An antibody aimed at this site on bacterial lactoylglutathione lyase faces a helical surface rich in glutamates, with a few basic and nonpolar side chains among them and loops alongside. Charged groups are comfortable in water, so a binder that covers them has to supply suitable partners in return.

The target sequence is MIKGIHHISMKCGMAEELAKVREFYIELLGLKVIREWAEGMMIDTGNGLLEIFTNGDGTHCLGAIRHMALLTDDVDEIAAKVKAAGYEVFIEPNDKVIASNPPYPIRMAFCYGPLGEQVEFFMER

The starting antibody Fv is VH: EVQLVQSGAEVKKPGASVKVSCKASGFKIKYSLIHWVRQRPGQGLEWIGWIDAYNGKTMFDPKFQGKARITVDASISTAYLELSRLRSDDTAVYYCSRTFLQYWGQGTLVTVSS VL: AVVMTQTPLSLPVTLGQPASISCKSSQSLLGGNGKTYLNWFQQRPGQSPKRLIYLVSKRASGVPDRFSGSGSGTDFTLKISRVEAEDLGVYYCWQSVNDVPTFGQGTKLEIK

Here is the predicted structure of the unmutated complex.
């Protein structure tokens, strides 16, 4: 039986990219590293892990996976923090209602992360 | 609010050593790379090396290997460049910079003359 | 080591006119992740360098939109659509794709 998402994985191709990953996910977003090894680390997001390998030259997704969404209790605060640190917020905080049955009201924003990944900040209303 | 503040100008004789400091504020130095860049009078920028403050790993341009040493003391948010066996052509302004050279220190003039 | 070659080394300009600076690398700067870590820096007289452009074409925070970067592979260009007096100084390209990053020689932008 599937139990959920264990992790999502990304690769850094160089030391500068790895430093930007730490600056964004650990320092800015306040996430914690729960394990490290010679070629990588896992960062805890609360309901799954972000795995960073340090031994790759990077591989682009083919586009089917659009973004990662991080659950937060304050989308506006996180978006403002990320923007103030010089990251591009390309969708500002806004309310949406997903037209499901029942309707699913949310608030969200998007930025580009340090490796060019799309990161969504997401909360349920 | 991100700042890199370097130590003051130095005057040295040939054969001496110098240690330049770079103090970080507005961010935690331990998560960043700190680069060092040299500019000799009237010349362009030359990359010296970096330190990954998280794990202490360093990288140098081959022409500075064995001449330059880069260290960090995260407890006081400070990186250091040490140059040994100074020569007159080591006279330059030395800059520190953060990951991807995004933020720069004000520079430190090191003058090497007899 | 990757050699970065800028042309011209000196660029006389008339204020209000466009300027263009070329940077060529001795090998491709395209990383395996599809990114090209080519940067442009500005150094005004008597000042520290300042980052203008990163990832070939992205303007750093606070950089006016009259600055633009383009290129791919080994050939890159910095353009200033209309030169202002504050733009005078030296411009450097810089690559960080491999373990030993390198600067170009610099291009001095000066009044004709």
């Amino acid at each position: 039986m599937i139990k959920g998402i264990h992790h999502i994985s990304m690769k850094c191709g160089m030391a500068e990219e790895l430093a930007k990953v730490r600056e964004f996910y650990i320092e800015l977003l306040g996430l914690k590293v729960i394990r490290e090894w010679a070629e990588g680390m896992m960062i805890d997001t609360g309901n799954g892990l972000l795995e960073i390998f340090t031994n790759g030259d990077g591989t682009h997704c083919l586009g089917a996976i659009r973004h990662m969404a991080l659950l937060t209790d304050d989308v506006d605060e996180i978006a403002a923090k990320v923007k103030a640190a010089g990251y591009e917020v390309f969708i500002e905080p806004n309310d949406k209602v997903i037209a499901s049955n029942p309707p699913y009201p949310i608030r969200m924003a998007f930025c580009y992360g340090p490796l060019g990944e799309q990161v969504e900040f997401f909360m349920e209303r | 609010e991100v700042q890199l503040v370097q130590s003051g100008a130095e005057v040295k004789k040939p054969g001496a050593s110098v240690k330049v400091s770079c103090k970080a504020s507005g961010f935690k130095i331990k998560y960043s790379l700190i680069h060092w860049v040299r500019q000799r009078p009237g010349q362009g920028l030359e990359w010296i090396g970096w330190i990954d403050a998280y794990n202490g790993k360093t990288m140098f341009d081959p022409k500075f290997q064995g001449k330059a040493r880069i260290t960090v003391d995260a407890s006081i948010s400070t990186a250091y460049l040490e140059l040994s066996r100074l020569r007159s052509d080591d006279t330059a302004v030395y800059y520190c910079s953060r990951t991807f050279l995004q933020y720069w220190g004000q520079g430190t003039l090191v003058t090497v003359s007899s | 080591a990757v050699v970065m070659t800028q042309t011209p080394l000196s660029l006389p300009v008339t204020l209000g006119q466009p300027a263009s600076i070329s940077c060529k690398s001795s090998q491709s700067l395209l990383g395996g992740n599809g990114k090209t870590y080519l940067n442009w820096f500005q150094q005004r007289p008597g000042q520290s360098p300042k980052r203008l452009i990163y990832l070939v074409s992205k303007r750093a925070s606070g950089v006016p939109d009259r600055f633009s970067g383009s290129g791919s592979g080994t050939d890159f260009t910095l353009k200033i659509s209309r030169v202002e007096a504050e733009d005078l100084g030296v411009y450097y390209c810089w690559q960080s794709v491999n373990d030993v990053p390198t600067f170009g020689q610099g291009t001095k932008l000066e009044i004709k």

Every structure and binding outcome here comes from prediction, and nothing has been measured. H: and L: mark the antibody's heavy and light chains, and unprefixed residues belong to the target. Numbering runs sequentially along each chain. Each mutant is compared with the parent, the best design up to that point.

## An asparagine in CDR-L1

We need a binder at least as good as the parent: does L:N33G clear that bar? Yes, it is predicted to be about equal. The asparagine hydrogen-bonds to E17, rests against G58 and makes a backbone hydrogen bond to H60. Glycine trades these for a bond between its own backbone and that of G58, which may offset the loss. The parent stays.

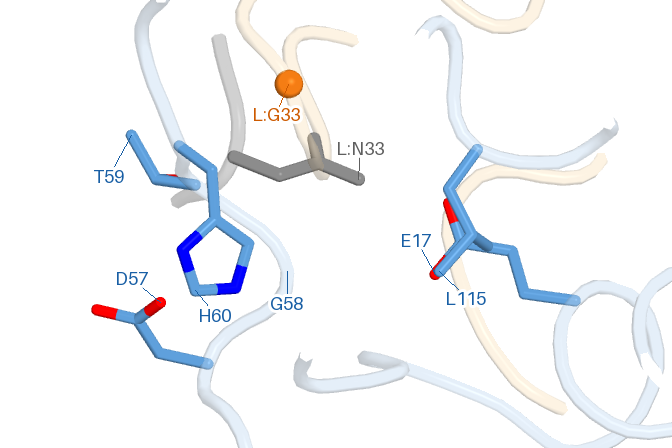
L:N33G near E17, G58 and H60, with the old side chain in gray, the new in orange and target residues in blue. Only one of the repeated predictions is pictured each time, with dashes for its possible hydrogen bonds; the text goes by what most predictions agree on, which may be fewer bonds.

## A serine in CDR-L3

Is L:S96W bad news for binding? Yes, predicted binding suffers badly, and no reliable complex emerges. The serine only grazes M14. Tryptophan's large indole probably needs more room than this position offers, and the swap is dropped.

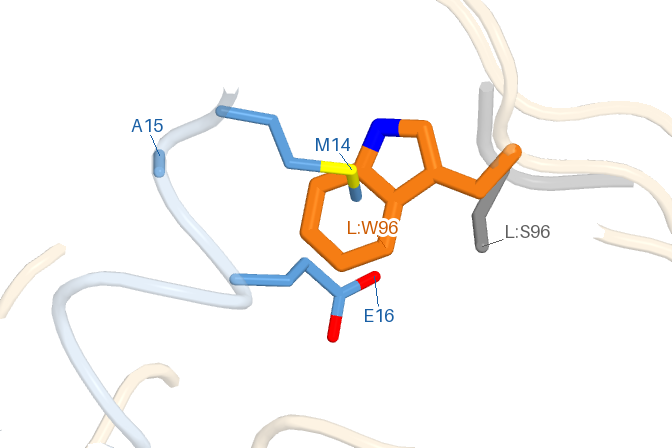
L:S96W laid onto the parent's pose, beside M14, A15 and E16.

## A glycine in CDR-L1

Does L:G34R weaken binding? No, it is predicted to strengthen it. The glycine's backbone hydrogen bond to H60 disappears and the arginine finds no lasting partner, so its contacts do not explain the gain. A positive charge may suit the acidic surface, or the loop may settle differently. This mutant becomes the parent.

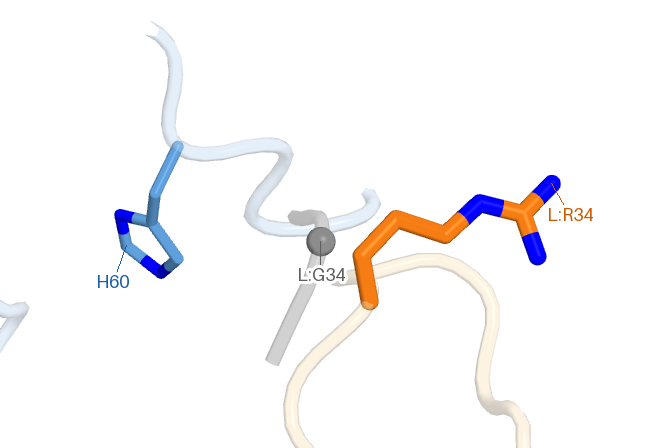
L:G34R shown with the target's H60.

## Swaps in CDR-H1, CDR-L1 and CDR-L3

Does H:Y31F + L:G31A + L:R34G + L:P101H measure up to the parent? No, it falls short in the prediction. H:F31 lies against R22, I26 and E27 just as the tyrosine does. Light-chain positions 31 and 34 have no stable contact before or after, L:H101 newly brushes E16, and L:D99 gains a hydrogen bond to the A15 backbone.

Undoing the helpful arginine swap is a plausible cause, but this mutant cannot separate it from the others. None is kept.

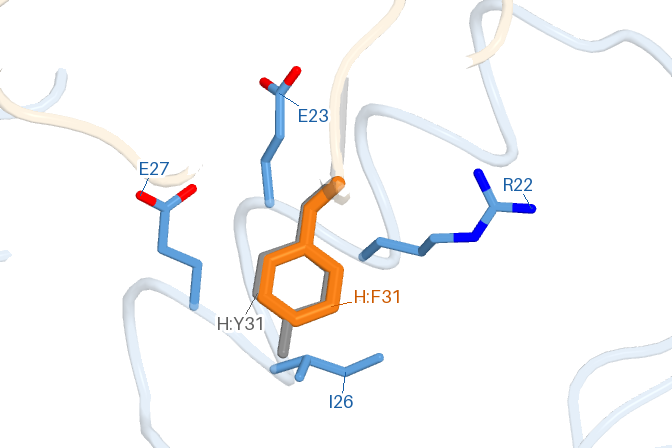
H:Y31F beside R22, E23, I26 and E27.

## A phenylalanine in CDR-H3

Does H:F100P spell trouble for binding? Yes, predicted binding drops sharply, with no dependable pose. The phenylalanine packs against E16 and K20 and hydrogen-bonds to E16 through its backbone. Proline lacks both the aromatic ring and a backbone NH, and it restricts the loop's shape. Any of these could account for the loss, and the parent stands.

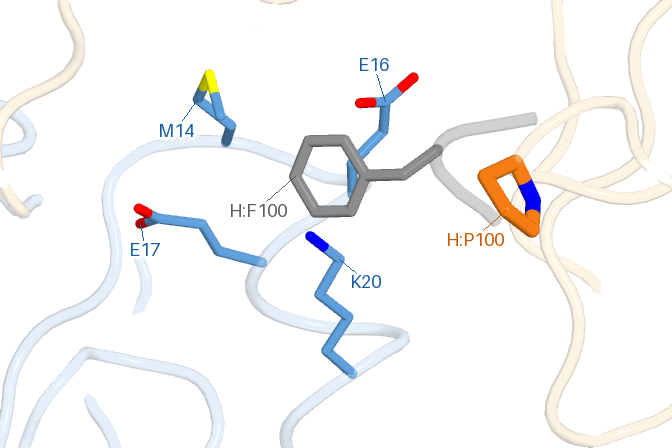
H:F100P with M14, E16, E17 and K20.

## Swaps in CDR-H1, CDR-H2 and CDR-L3

Does H:K28H + H:Y31K + H:Y54D + L:S96V weaken binding? Yes, the computed loss is large, and the antibody has no convincing placement. In the parent, H:K28 bonds to E27 through its backbone and L:S96 skims M14 and E16. H:Y31 covers R22, I26 and E27, while H:Y54 lies against R22 and E36 and hydrogen-bonds to the latter.

Replacing both rings with charged groups probably costs packing, and aspartate may repel E36. No single swap can be blamed, and all are discarded.

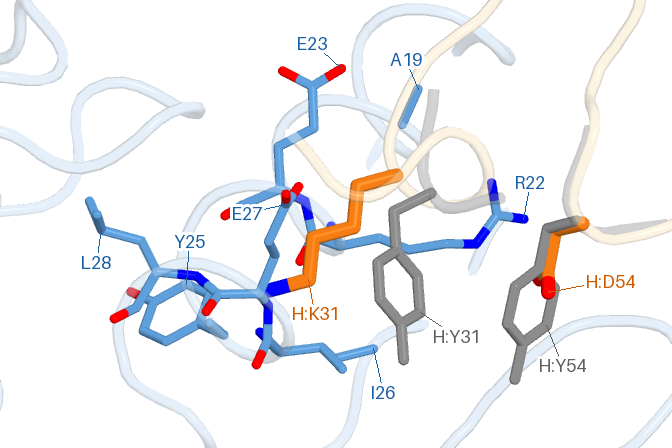
H:Y31K and H:Y54D laid onto the parent's pose, near R22, E23, I26 and E27.

## Swaps in CDR-H1 and CDR-L1

Is H:Y31M + H:L33W + L:G32H + L:N33L at least as good as the parent? No, it is predicted to fall far short and yields no trustworthy complex. The parent's H:Y31 sits on R22, I26 and E27, and H:L33 on A15 and E16. L:G32 and L:N33 make backbone hydrogen bonds to T59 and D57, respectively, with the asparagine also touching G58.

Tryptophan could crowd the helix, or the light-chain loop could lose its shape, but the effects cannot be untangled. The parent is unchanged.

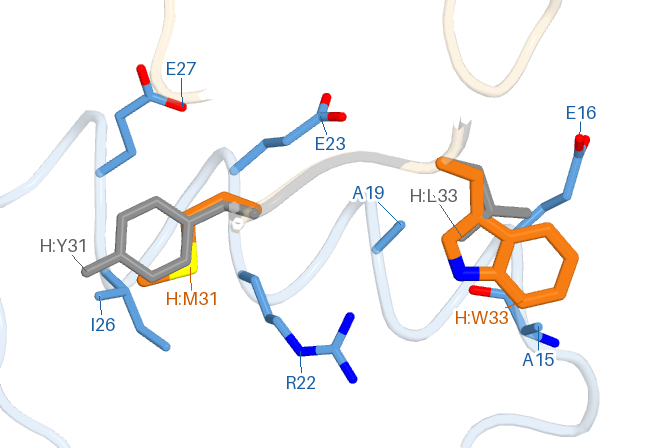
H:Y31M and H:L33W laid onto the parent's pose, near A15, E16, R22, I26 and E27.

## A lysine in CDR-L1

Is L:K35Y bad news for binding? No, good news: predicted binding rises. The lysine leans on H60 and hydrogen-bonds to the L115 backbone. Tyrosine spreads across H60, L115 and G116 and bonds to the G116 backbone instead. Elsewhere, L:K58 gains a salt bridge with E88.

A broad ring seems to fit this largely uncharged patch better than a flexible, charged side chain. The swap joins L:G34R in the new parent.

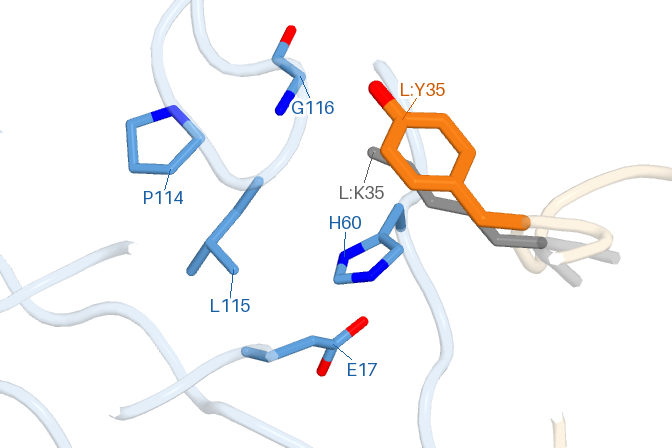
L:K35Y with H60, P114, L115 and G116.

## A tyrosine in CDR-H2

Does H:Y54R loosen the antibody's hold? Yes, greatly, according to the prediction, and no credible pose remains. Tyrosine packs against both R22 and E36 while hydrogen-bonding to E36. Arginine could in principle pair with that glutamate, but it gives up the ring and brings positive charge close to R22. Tyrosine stays.

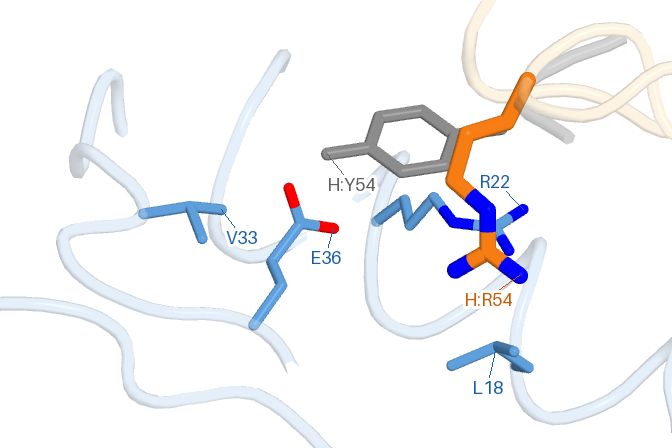
H:Y54R laid onto the parent's pose, among L18, R22, V33 and E36.

## An arginine in CDR-L1

Does L:R34G reach the parent's standard? No, its modelled binding is weaker. In the current parent, the arginine hydrogen-bonds to the D57 backbone and lies against G58. Glycine only brushes H60, and a regained hydrogen bond from L:N33 to E17 apparently does not compensate.

Arginine has now beaten glycine as a lone swap in both directions. It is retained, although its contacts vary between models.

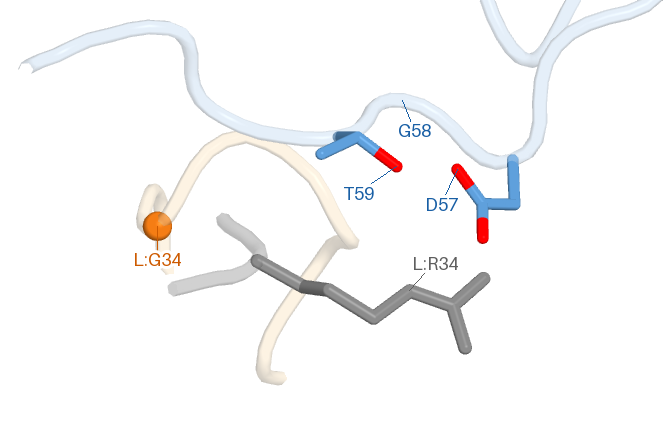
L:R34G beside D57, G58 and T59.

## Heavy-chain position 54 again

Is H:Y54G bad for binding? Yes, predicted binding suffers heavily, without a reliable pose. Glycine removes the ring that covers R22 and E36, along with the hydrogen bond to E36. Since it adds no charge, repulsion alone cannot explain the losses at this position. The tyrosine itself seems to matter, and it remains.

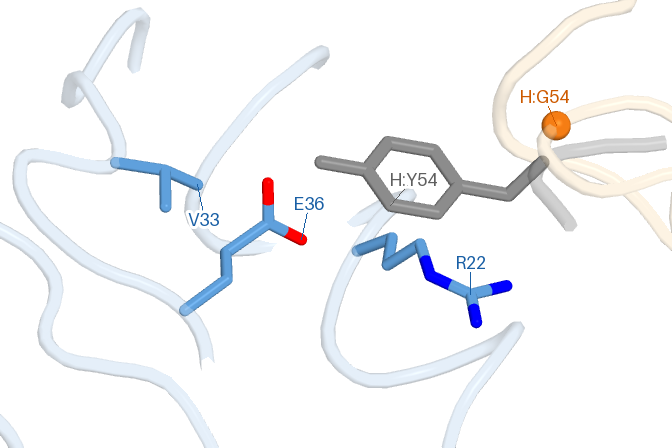
H:Y54G laid onto the parent's pose, near R22, V33 and E36.

## Further swaps in CDR-H1 and CDR-L1

Does H:K28T + L:L29Y + L:Y35F + L:L38V weaken binding? No, the model has it strengthening. H:T28 keeps the backbone hydrogen bond to E27 and adds packing against it. L:F35 loses the bond to G116 but still covers H60, L115 and G116, suggesting that the ring matters more than the hydroxyl.

Light-chain positions 29 and 38 have no persistent target contact before or after. L:D99, however, now packs against M14 and A15 and bonds to the A15 backbone. The credit belongs to the combination, which becomes the parent.

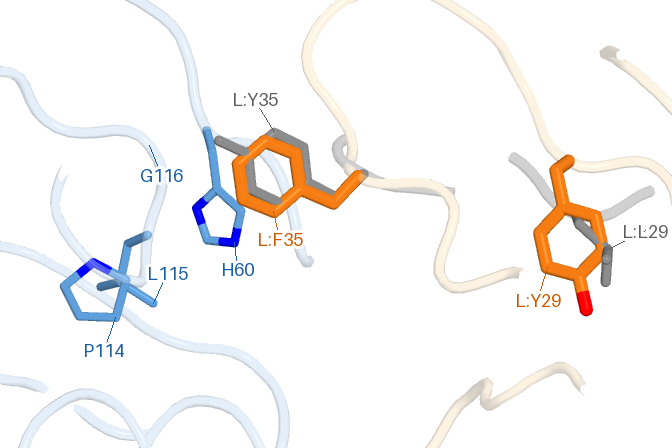
L:Y35F and L:L29Y shown with H60, P114, L115 and G116.

## Swaps in CDR-H1, CDR-H3 and CDR-L1

Does H:Y31D + H:S32V + H:F100Y + L:F35Y clear the parent's bar? No, it misses by a wide predicted margin and has no well-defined pose. In the parent, H:Y31 covers R22, I26 and E27 and makes a backbone bond to R22, and H:S32 hydrogen-bonds to E23. H:F100 engages E16 and K20, and L:F35 covers H60, L115 and G116.

Aspartate puts negative charge near E27, and valine has no hydroxyl to offer E23. Both are suspects, while the two new tyrosines cannot be judged separately. The set is dropped.

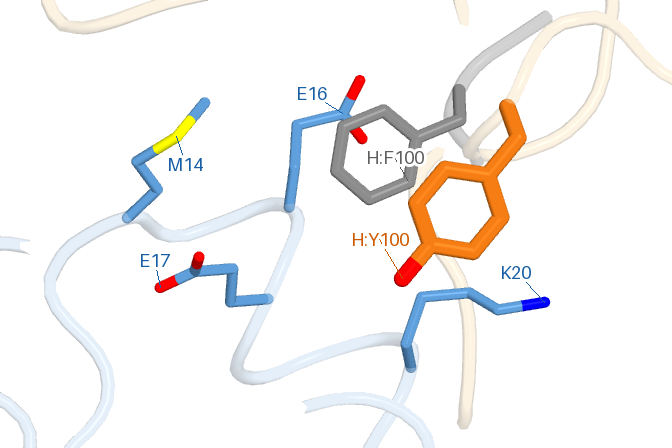
H:F100Y laid onto the parent's pose, beside M14, E16, E17 and K20.

## Light-chain position 96 again

Is L:S96T unwelcome news for binding? No, the prediction is roughly neutral. Threonine grazes M14 as serine does, and H:F100 picks up packing against M14 without a clear benefit. The position seems to have room for an extra methyl group, though not for tryptophan. The parent keeps its serine.

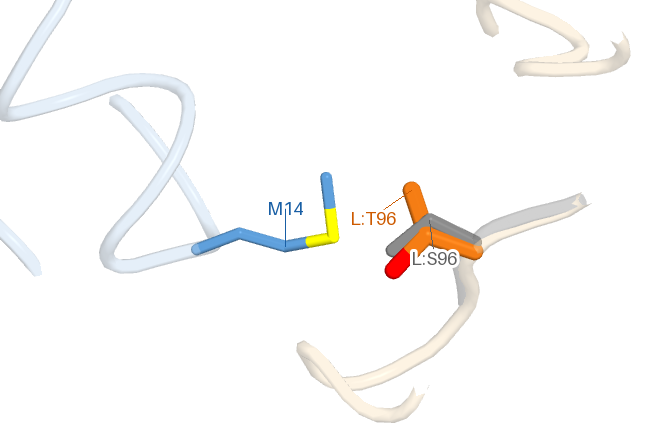
L:S96T next to M14.

## A phenylalanine in CDR-H1

Does H:F27I weaken binding? Yes, it is predicted to. Phenylalanine makes only glancing contact with E27, whereas isoleucine packs against it, so the contacts do not explain the decline. The ring may support the shape of CDR-H1 from within. The swap is not adopted.

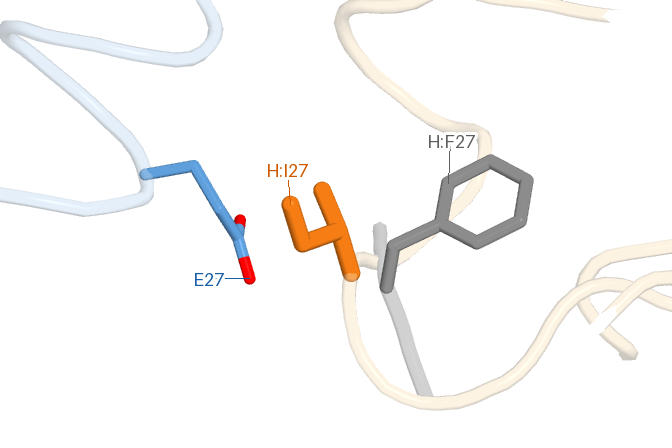
H:F27I beside the target's E27.

## What this target wants

The best design carries H:K28T + L:L29Y + L:G34R + L:K35F + L:L38V relative to the start. It is predicted to bind far better, with a confidently modelled interface.

Its sequence is VH: EVQLVQSGAEVKKPGASVKVSCKASGFTIKYSLIHWVRQRPGQGLEWIGWIDAYNGKTMFDPKFQGKARITVDASISTAYLELSRLRSDDTAVYYCSRTFLQYWGQGTLVTVSS VL: AVVMTQTPLSLPVTLGQPASISCKSSQSYLGGNRFTYVNWFQQRPGQSPKRLIYLVSKRASGVPDRFSGSGSGTDFTLKISRVEAEDLGVYYCWQSVNDVPTFGQGTKLEIK

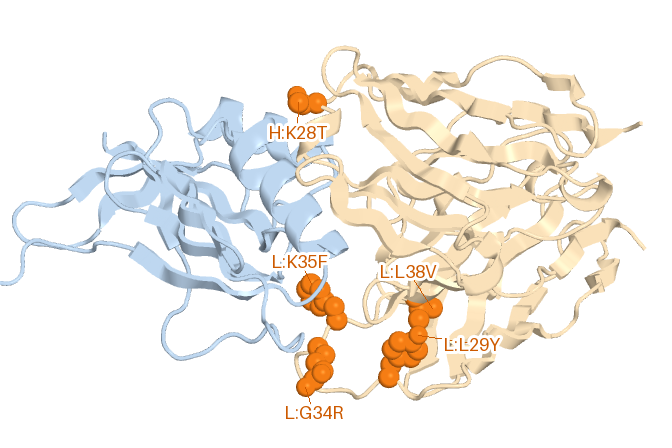
The final complex, with the target pale blue, the antibody pale orange and side chains that differ from the start as orange spheres.

The predictions favor a heavy chain that covers the charged helix with rings and supplies polar partners. Single swaps support tyrosine at H:54, against R22 and E36, and phenylalanine over proline at H:100, against E16 and K20. An aromatic residue at H:31 also appears favored, though it is only changed in combinations.

Around these, H:D52 pairs with R22 and H:R98 with E23 and E27. H:S32 and H:T99 hydrogen-bond to E23, H:H35 to E16, H:Q102 to K20 and L:Y37 to E17, while H:L33 and H:W50 cover A15. These contacts persist from start to finish but are not tested individually.

The clearest predicted gains lie in CDR-L1, with arginine at L:34 near D57 and G58, and an aromatic ring at L:35 over H60, L115 and G116. A small residue such as serine or threonine suits L:96. The models argue against tryptophan there, proline at H:100, arginine or glycine at H:54, and isoleucine at H:27.